Side-chain requirements of a minibinder against ribosome-binding factor A

The starting design is a 63-residue minibinder that lays two helices against ribosome-binding factor A from Actinomycetota. Its first helix presents mostly hydrophobic side chains to the target's strands and their surroundings, while its second, with a more polar face, runs along a target helix and the loop that follows. All structures and effects on binding described here come from computation rather than experiment.

Target sequence: MPKDFPRADRVERLAREVLGEAISGLKDPRIGFATVTSVRVSPDLRRARAWVSILGGDDEREATMDALRHATPHLRSVLGREVRLRHTPQLEFLEDESAARGARIDEVLRGDARATADGTDAGPPGAGGEDGA

Starting binder sequence: QSPAEALLERIAEFAIMFVREYGDPAYPYQLFKQFRRKMEDKLSEKELEDHRKLLMRRVAEAQ

The two are predicted to dock like this:
């Protein structure tokens, strides 16, 4: 049996479940309706990035992301306890724009495609799973 | 009709999108927990259960 080849994948799936549950239990009223869609953990398990999709407009999404950043020390503690990692990874939350991407898809169908006009290189993996540049 | 039902419909559409996109049935449950927390002072336990059933039915019908 190969040693620990899918370890990061198992950690990522469990972390997504743990963080999704923990976020759904937060009592901060500034947090809108949010779900964790993806977690990526570095191979050395020292860093974890969690993508969160949020129902609402720009203000609600920004307020939710700010609240999650404030809650990151607590959520990191939950992650370490529930996943039972020797070193709890540094945790960073990123917005998954899947709901905003849905609105952008509607915009594209009405007019010109804007895929090349975004101007940023550091987007999350899209719903289509394309990593190509 | 009611503000709670309107909110639940938006949540259902959100959940349906993620179930279709990611194939994970947990999203409606996570979103309903958030709905419950926001509505527990405004809705009875029976009303909350009725909304849960409505959400799950909407998600199931969309598959």
């Amino acid at each position: 049996m190969p040693k620990d080849f899918p370890r990061a994948d198992r950690v990522e799936r469990l972390a997504r479940e743990v963080l999704g549950e923990a976020i759904s239990g937060l009592k901060d009223p500034r947090i809108g309706f949010a779900t964790v869609t993806s977690v990526r953990v570095s191979p050395d398990l020292r860093r974890a990035r969690a993508w969160v999709s949020i129902l609402g407009g720009d203000d609600e999404r920004e307020a939710t992301m700010d609240a999650l950043r404030h809650a990151t020390p607590h959520l990191r503690s939950v992650l370490g306890r529930e996943v039972r990692l020797r070193h709890t990874p540094q945790l960073e939350f990123l917005e998954d724009e899947s709901a905003a991407r849905g609105a952008r898809i509607d915009e594209v169908l009405r007019g010109d495609a804007r895929a090349t006009a975004d101007g940023t290189d550091a987007g999350p993996p899209g719903a289509g799973g394309e990593d190509g540049a | 009709q009611s503000p709670a039902e309107a909110l639940l419909e938006r949540i259902a559409e959100f959940a349906i999108m993620f179930v279709r996109e990611y194939g994970d049935p947990a999203y409606p449950y996570q979103l309903f927990k958030q709905f419950r927390r926001k509505m527990e002072d405004k809705l009875s336990e029976k009303e909350l259960e009725d909304h849960r059933k409505l959400l799950m039915r909407r998600v199931a019908e969309a598959q």

Each mutant carries one edit to the binder and is compared with the template, meaning the best design up to that point. The first edit, L7F, replaces a leucine in the first helix that rests against Phe33 in the target's loop. The mutant comes out behind in the prediction. It cannot be placed reliably on the target, so its contacts are unknown, but the larger ring may crowd Phe33.

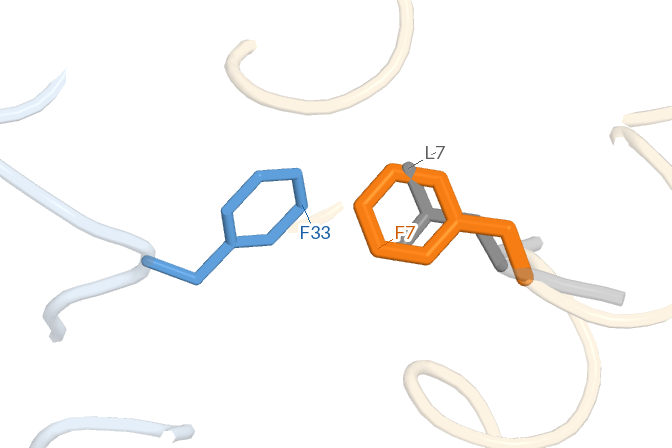
L7F beside target Phe33, with the old side chain in gray, the new one in orange and target residues in blue. Dashes in these pictures mark polar contacts in a single prediction; the description keeps to bonds found in a majority of the models.

R37P puts proline in the second helix, where arginine lies against target Lys27. The prediction puts this mutant far behind, with no dependable bound arrangement. Proline lacks the backbone amide hydrogen that a helix needs, so it probably distorts a segment that supplies several contacts.

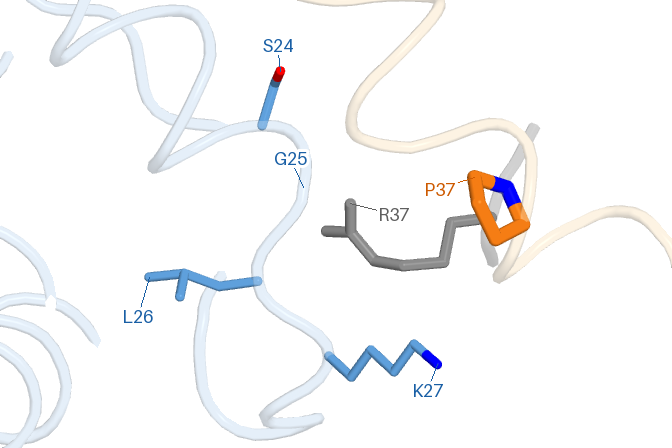
R37P laid onto the earlier design's pose, with target Ser24, Gly25, Leu26 and Lys27.

Q34H alters a second-helix glutamine that touches target Ser24 and Phe33 and hydrogen-bonds to the backbone of target Ala34. The mutant falls behind, and its position on the target is uncertain. Histidine is also polar, but its rigid ring may be unable to reproduce the reach and geometry of the amide.

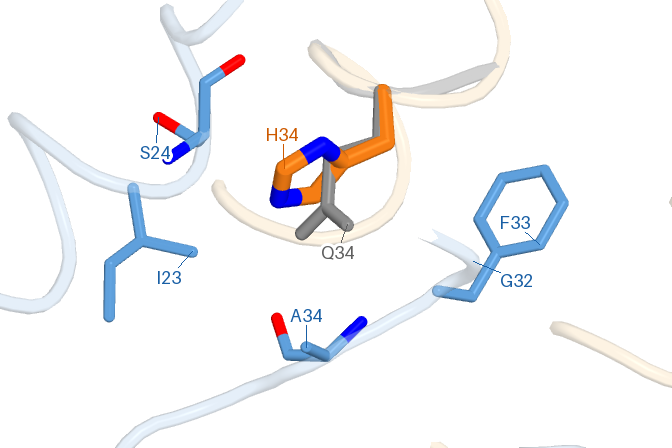
Q34H laid onto the earlier design's pose, near target Ser24, Phe33 and Ala34.

F35A removes the ring of the next binder residue, which also leans on target Phe33. In the prediction, the template stays ahead. No trustworthy placement emerges for the mutant, plausibly because a methyl group cannot replace the ring's packing against the target or within the binder.

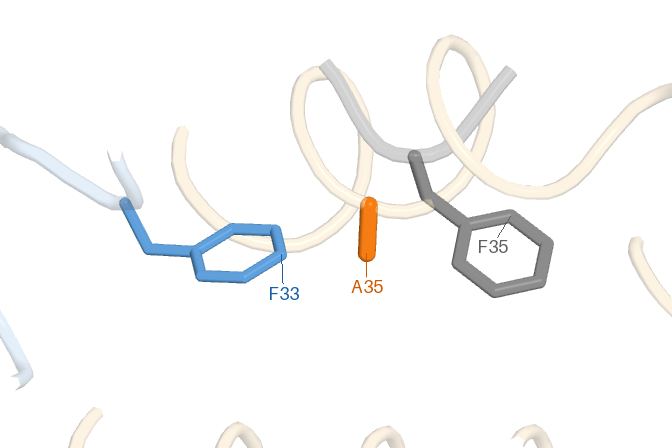
F35A next to target Phe33.

I11V shortens a first-helix isoleucine that likewise contacts target Phe33. This mutant comes out ahead and becomes the template. Valine keeps the same partner, so the contacts do not explain the gain, although a smaller side chain may let the helix settle more comfortably.

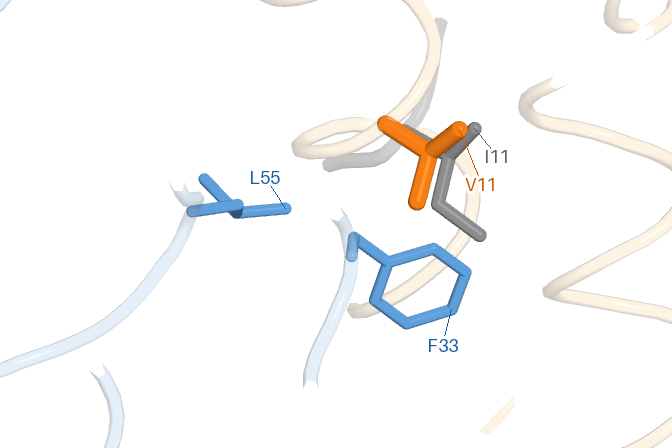
I11V with target Phe33 and Leu55.

Y29R replaces a second-helix tyrosine that has no consistent contact with the target. The prediction places the mutant far ahead, and the edit is carried forward. Arg29 forms a salt bridge with Glu21 on the target helix. A flexible, positive side chain probably suits this acidic neighborhood, though removing the tyrosine may itself contribute.

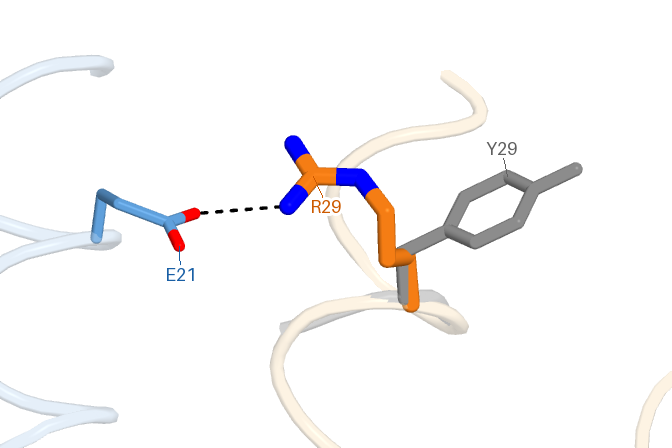
Y29R and target Glu21.

K33M removes the charge from a second-helix lysine that pairs with target Glu21 and touches target Ser24. The result is about level with the template, which keeps its lysine. Methionine lies against both residues, while binder Arg37 loses a hydrogen bond to the Ser24 backbone. The lysine's charge appears dispensable, perhaps because binder Arg29 already engages Glu21.

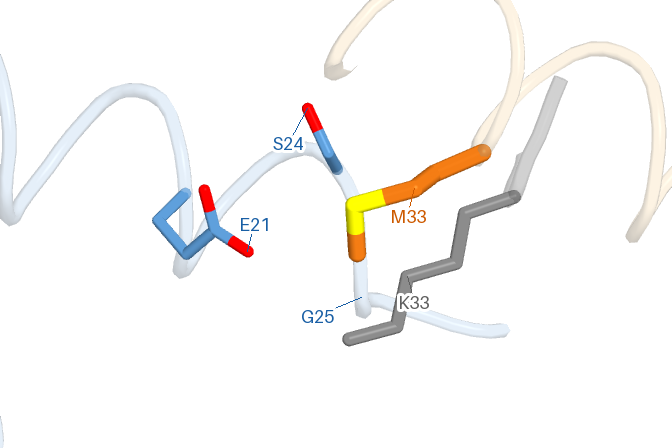
K33M with target Glu21, Ser24 and Gly25.

F14T changes a first-helix phenylalanine that spans target Ser53, Ile54 and Leu55, where a strand runs into a loop. The mutant comes out far behind. Threonine only grazes Leu55, and binder Gln30 and Gln34 lose their hydrogen bonds to target Ser24. The broad ring seems to provide packing that helps seat both helices.

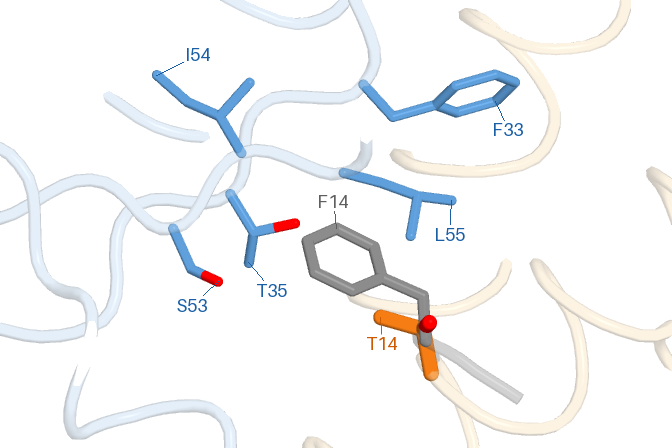
F14T facing target Ser53, Ile54 and Leu55, with Phe33 and Thr35 also drawn.

One turn along, F18Q replaces a phenylalanine lying on the target's strand residues Thr37 and Ser53. The mutant moves ahead in the prediction and is the new template. Gln18 hydrogen-bonds to target Thr35, and binder Tyr22 gains a hydrogen bond to target Asp96. This patch of small hydroxyl-bearing residues may accommodate a slender, flexible side chain more easily than a ring.

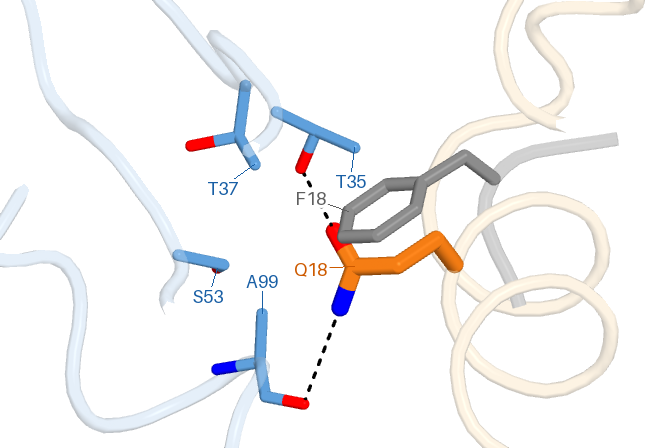
F18Q among target Thr35, Thr37, Ser53 and Ala99.

Q18M then exchanges that glutamine, with its bond to target Thr35, for a nonpolar residue of similar length. Little separates the two designs, and Gln18 stays. Methionine rests on target Ser53, while binder Arg37 loses its bond to the backbone of target Ser24. The tie suggests that shape and flexibility matter more at position 18 than the hydrogen bond.

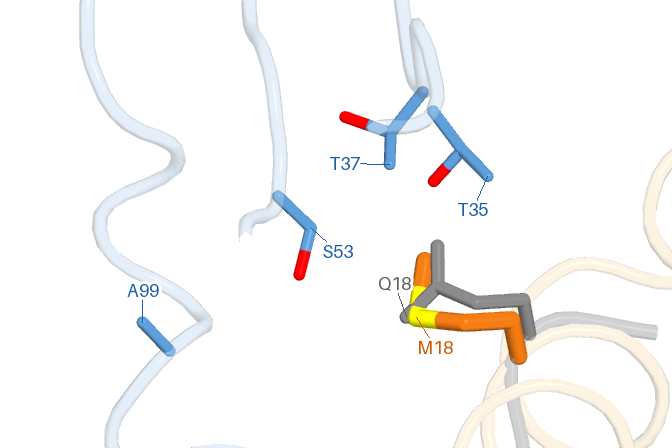
Q18M among target Thr35, Thr37, Ser53 and Ala99.

R29K substitutes lysine for the arginine paired with target Glu21. The prediction is essentially unchanged, so arginine is retained. Lysine makes no lasting contact, and the bond from binder Arg37 to target Ser24 again disappears. A fixed salt bridge is therefore unlikely to explain the whole gain over tyrosine, and a looser electrostatic attraction may suffice.

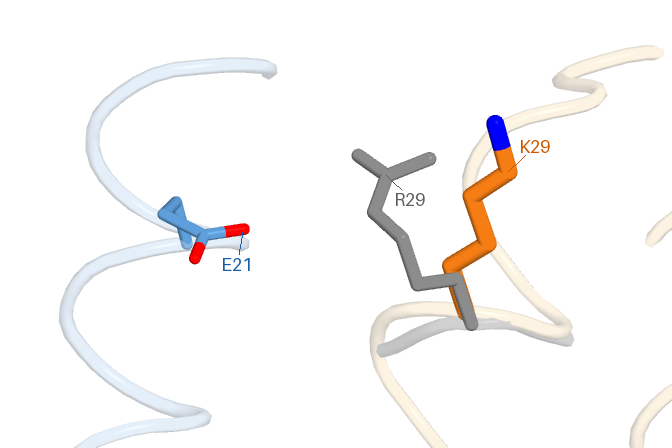
R29K and target Glu21.

R10H edits a first-helix arginine that only brushes target Leu55, Gly56 and Glu60. This mutant comes out level and is not kept. Histidine meets target Ala103 and Val108 instead. Binder Gln30 and Gln34 give up hydrogen bonds to target Ser24, but Gln30 now rests against that serine, binder Lys33 bonds to it, and Gln34 bonds to the backbone of target Gly32. The gains and losses may cancel.

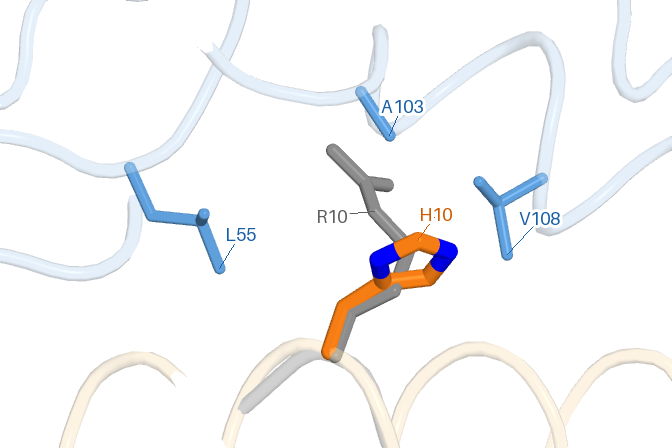
R10H with the old binder laid onto the new pose, showing target Leu55, Ala103 and Val108.

D24N neutralizes an aspartate in the loop between the binder's helices, where it forms a salt bridge with target Arg16. The mutant is neither ahead nor behind, and the template stands. Asparagine scarcely reaches Arg16, and binder Arg37 loses its bond to target Ser24. The salt bridge apparently adds little, as is common for ion pairs exposed to water.

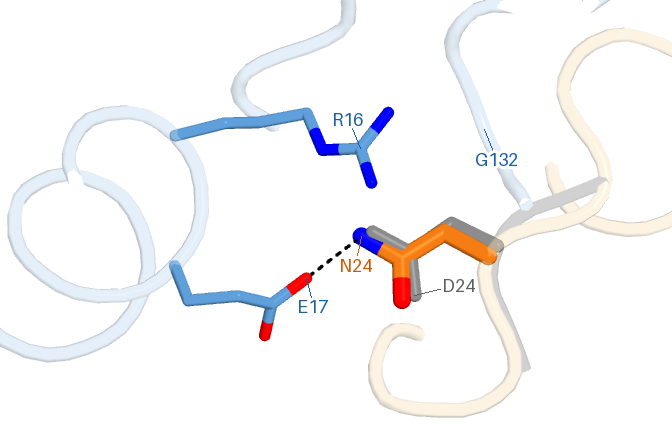
D24N near target Arg16 and Glu17.

Y22T replaces a first-helix tyrosine that contacts target Thr37 and Ala99 and hydrogen-bonds to target Asp96. The prediction leaves this mutant behind the template. Threonine retains only the Thr37 contact. Although it too carries a hydroxyl, it is probably too short to bridge the target's strand and the residues beyond.

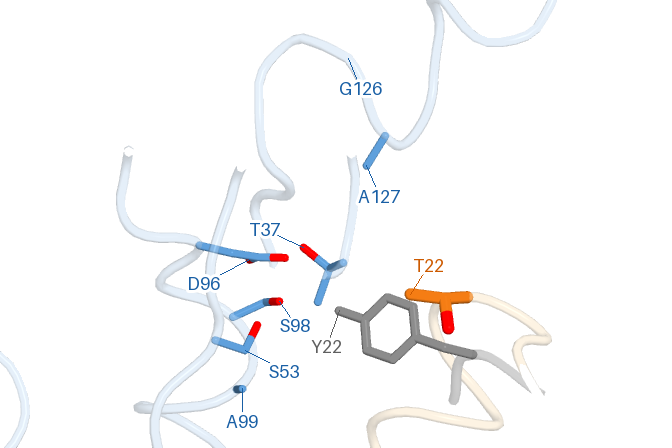
Y22T with target residues including Thr37, Asp96 and Ala99.

L7V returns to the leucine resting on target Phe33, this time with a smaller replacement. The two designs come out about even, and Leu7 remains. Valine still reaches Phe33, though the bond between binder Arg37 and target Ser24 is lost. Taken with L7F, this suggests that the site tolerates trimming better than added bulk.

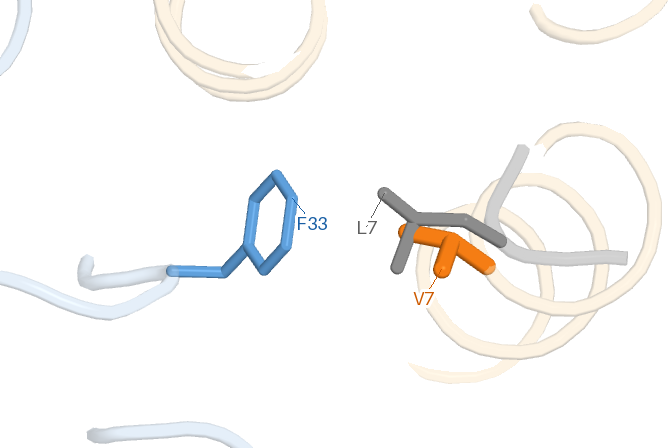
L7V beside target Phe33.

R10L places leucine where arginine skims target Leu55, Gly56 and Glu60. The prediction hardly shifts, and the template is unchanged. Leu10 contacts target Ala103 and Val108, binder Pro3 meets target Leu109, and binder Leu7 reaches both Ile105 and Leu109. This added hydrophobic packing may be offset in the second helix, where Gln30 and Gln34 lose hydrogen bonds to target Ser24, and Lys38 loses its bond to the backbone of target Ile31.

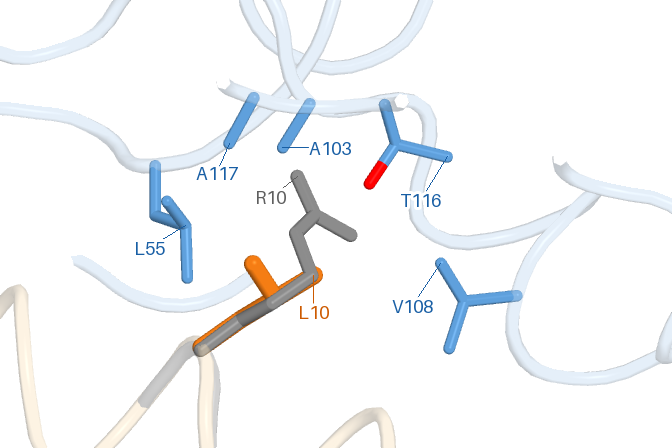
R10L with the old binder laid onto the new pose, near target Leu55, Ala103 and Val108.

E21K reverses the charge of the binder's own Glu21, a first-helix residue with no persistent partner on the target. The mutant finishes level and is not carried forward. Lysine gains a hydrogen bond to target Ser98 while binder Arg37 loses its bond to target Ser24, an exchange that seems to offer no net benefit.

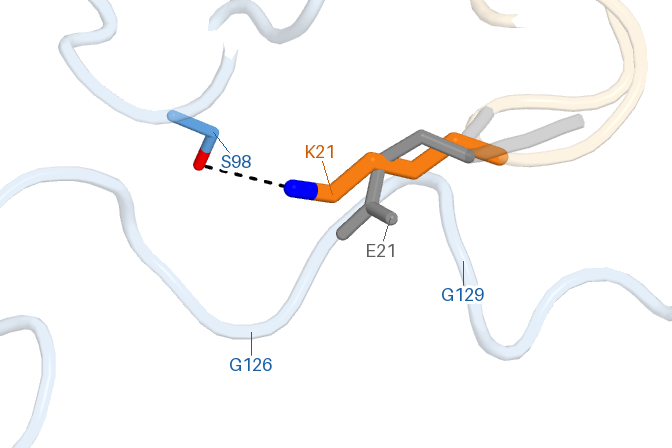
E21K with target Ser98, Gly126 and Gly129.

R37Q replaces the second-helix arginine that lies along target Leu26 and Lys27 and bonds to the backbone of target Ser24 and Leu26. It comes out on a par with the template, which keeps arginine. Glutamine bonds to the backbone of target Gly25. Binder Gln30 trades its hydrogen bond to Ser24 for packing, and binder Gln34 shifts its bond from Ser24 to the backbone of target Gly32. This tolerance supports the inference that proline's penalty arises mainly from disturbing the helix.

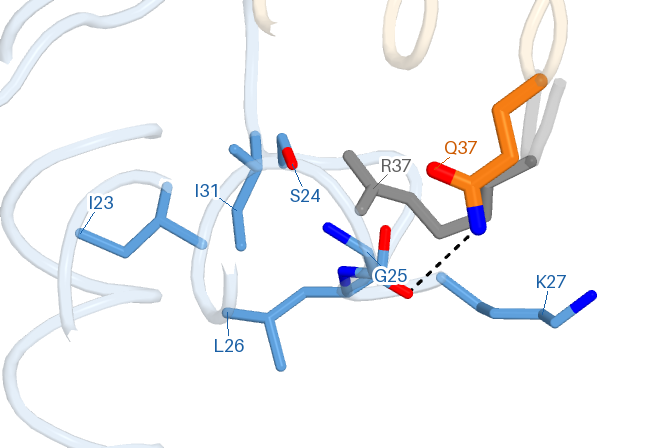
R37Q alongside target Ile23 through Lys27 and Ile31.

The best design overall combines I11V, Y29R and F18Q. It comes out far ahead of the starting design in the prediction, with a confidently modelled interface.

Final binder sequence: QSPAEALLERVAEFAIMQVREYGDPAYPRQLFKQFRRKMEDKLSEKELEDHRKLLMRRVAEAQ

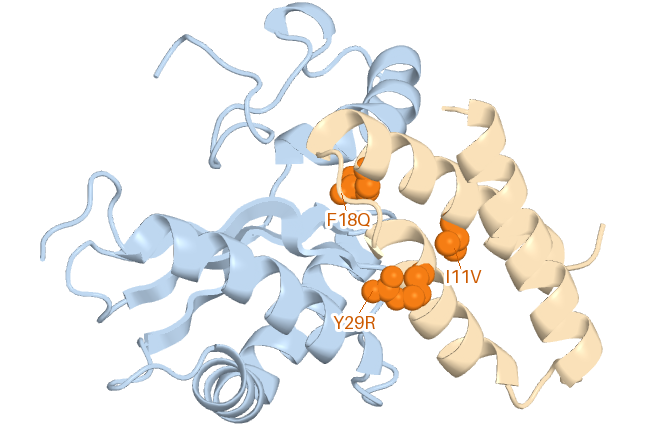
The final complex, with the target in pale blue, the binder in pale orange and the side chains changed by I11V, F18Q and Y29R as orange spheres.

The predictions favor a binder that surrounds target Phe33 with well-fitted hydrophobic side chains: leucine or valine at position 7, valine at 11 and phenylalanine at 35, alongside the unvaried Leu31. Binder Gln34 ties this cluster to the target backbone. Across the target's strands, the preference is for aromatic Phe14 and Tyr22 on the binder, with a flexible glutamine or methionine between them at 18. Near target Glu21, arginine or lysine is favored at binder position 29.

Binder positions 10, 21, 24 and 33 accept the substitutions tried, and 37 accepts glutamine, so a contact gained or lost need not change predicted binding. The changes to avoid are proline in the contacting part of the second helix, phenylalanine at 7 or 18, tyrosine at 29, histidine at 34, and small side chains in place of the rings at 14, 22 and 35.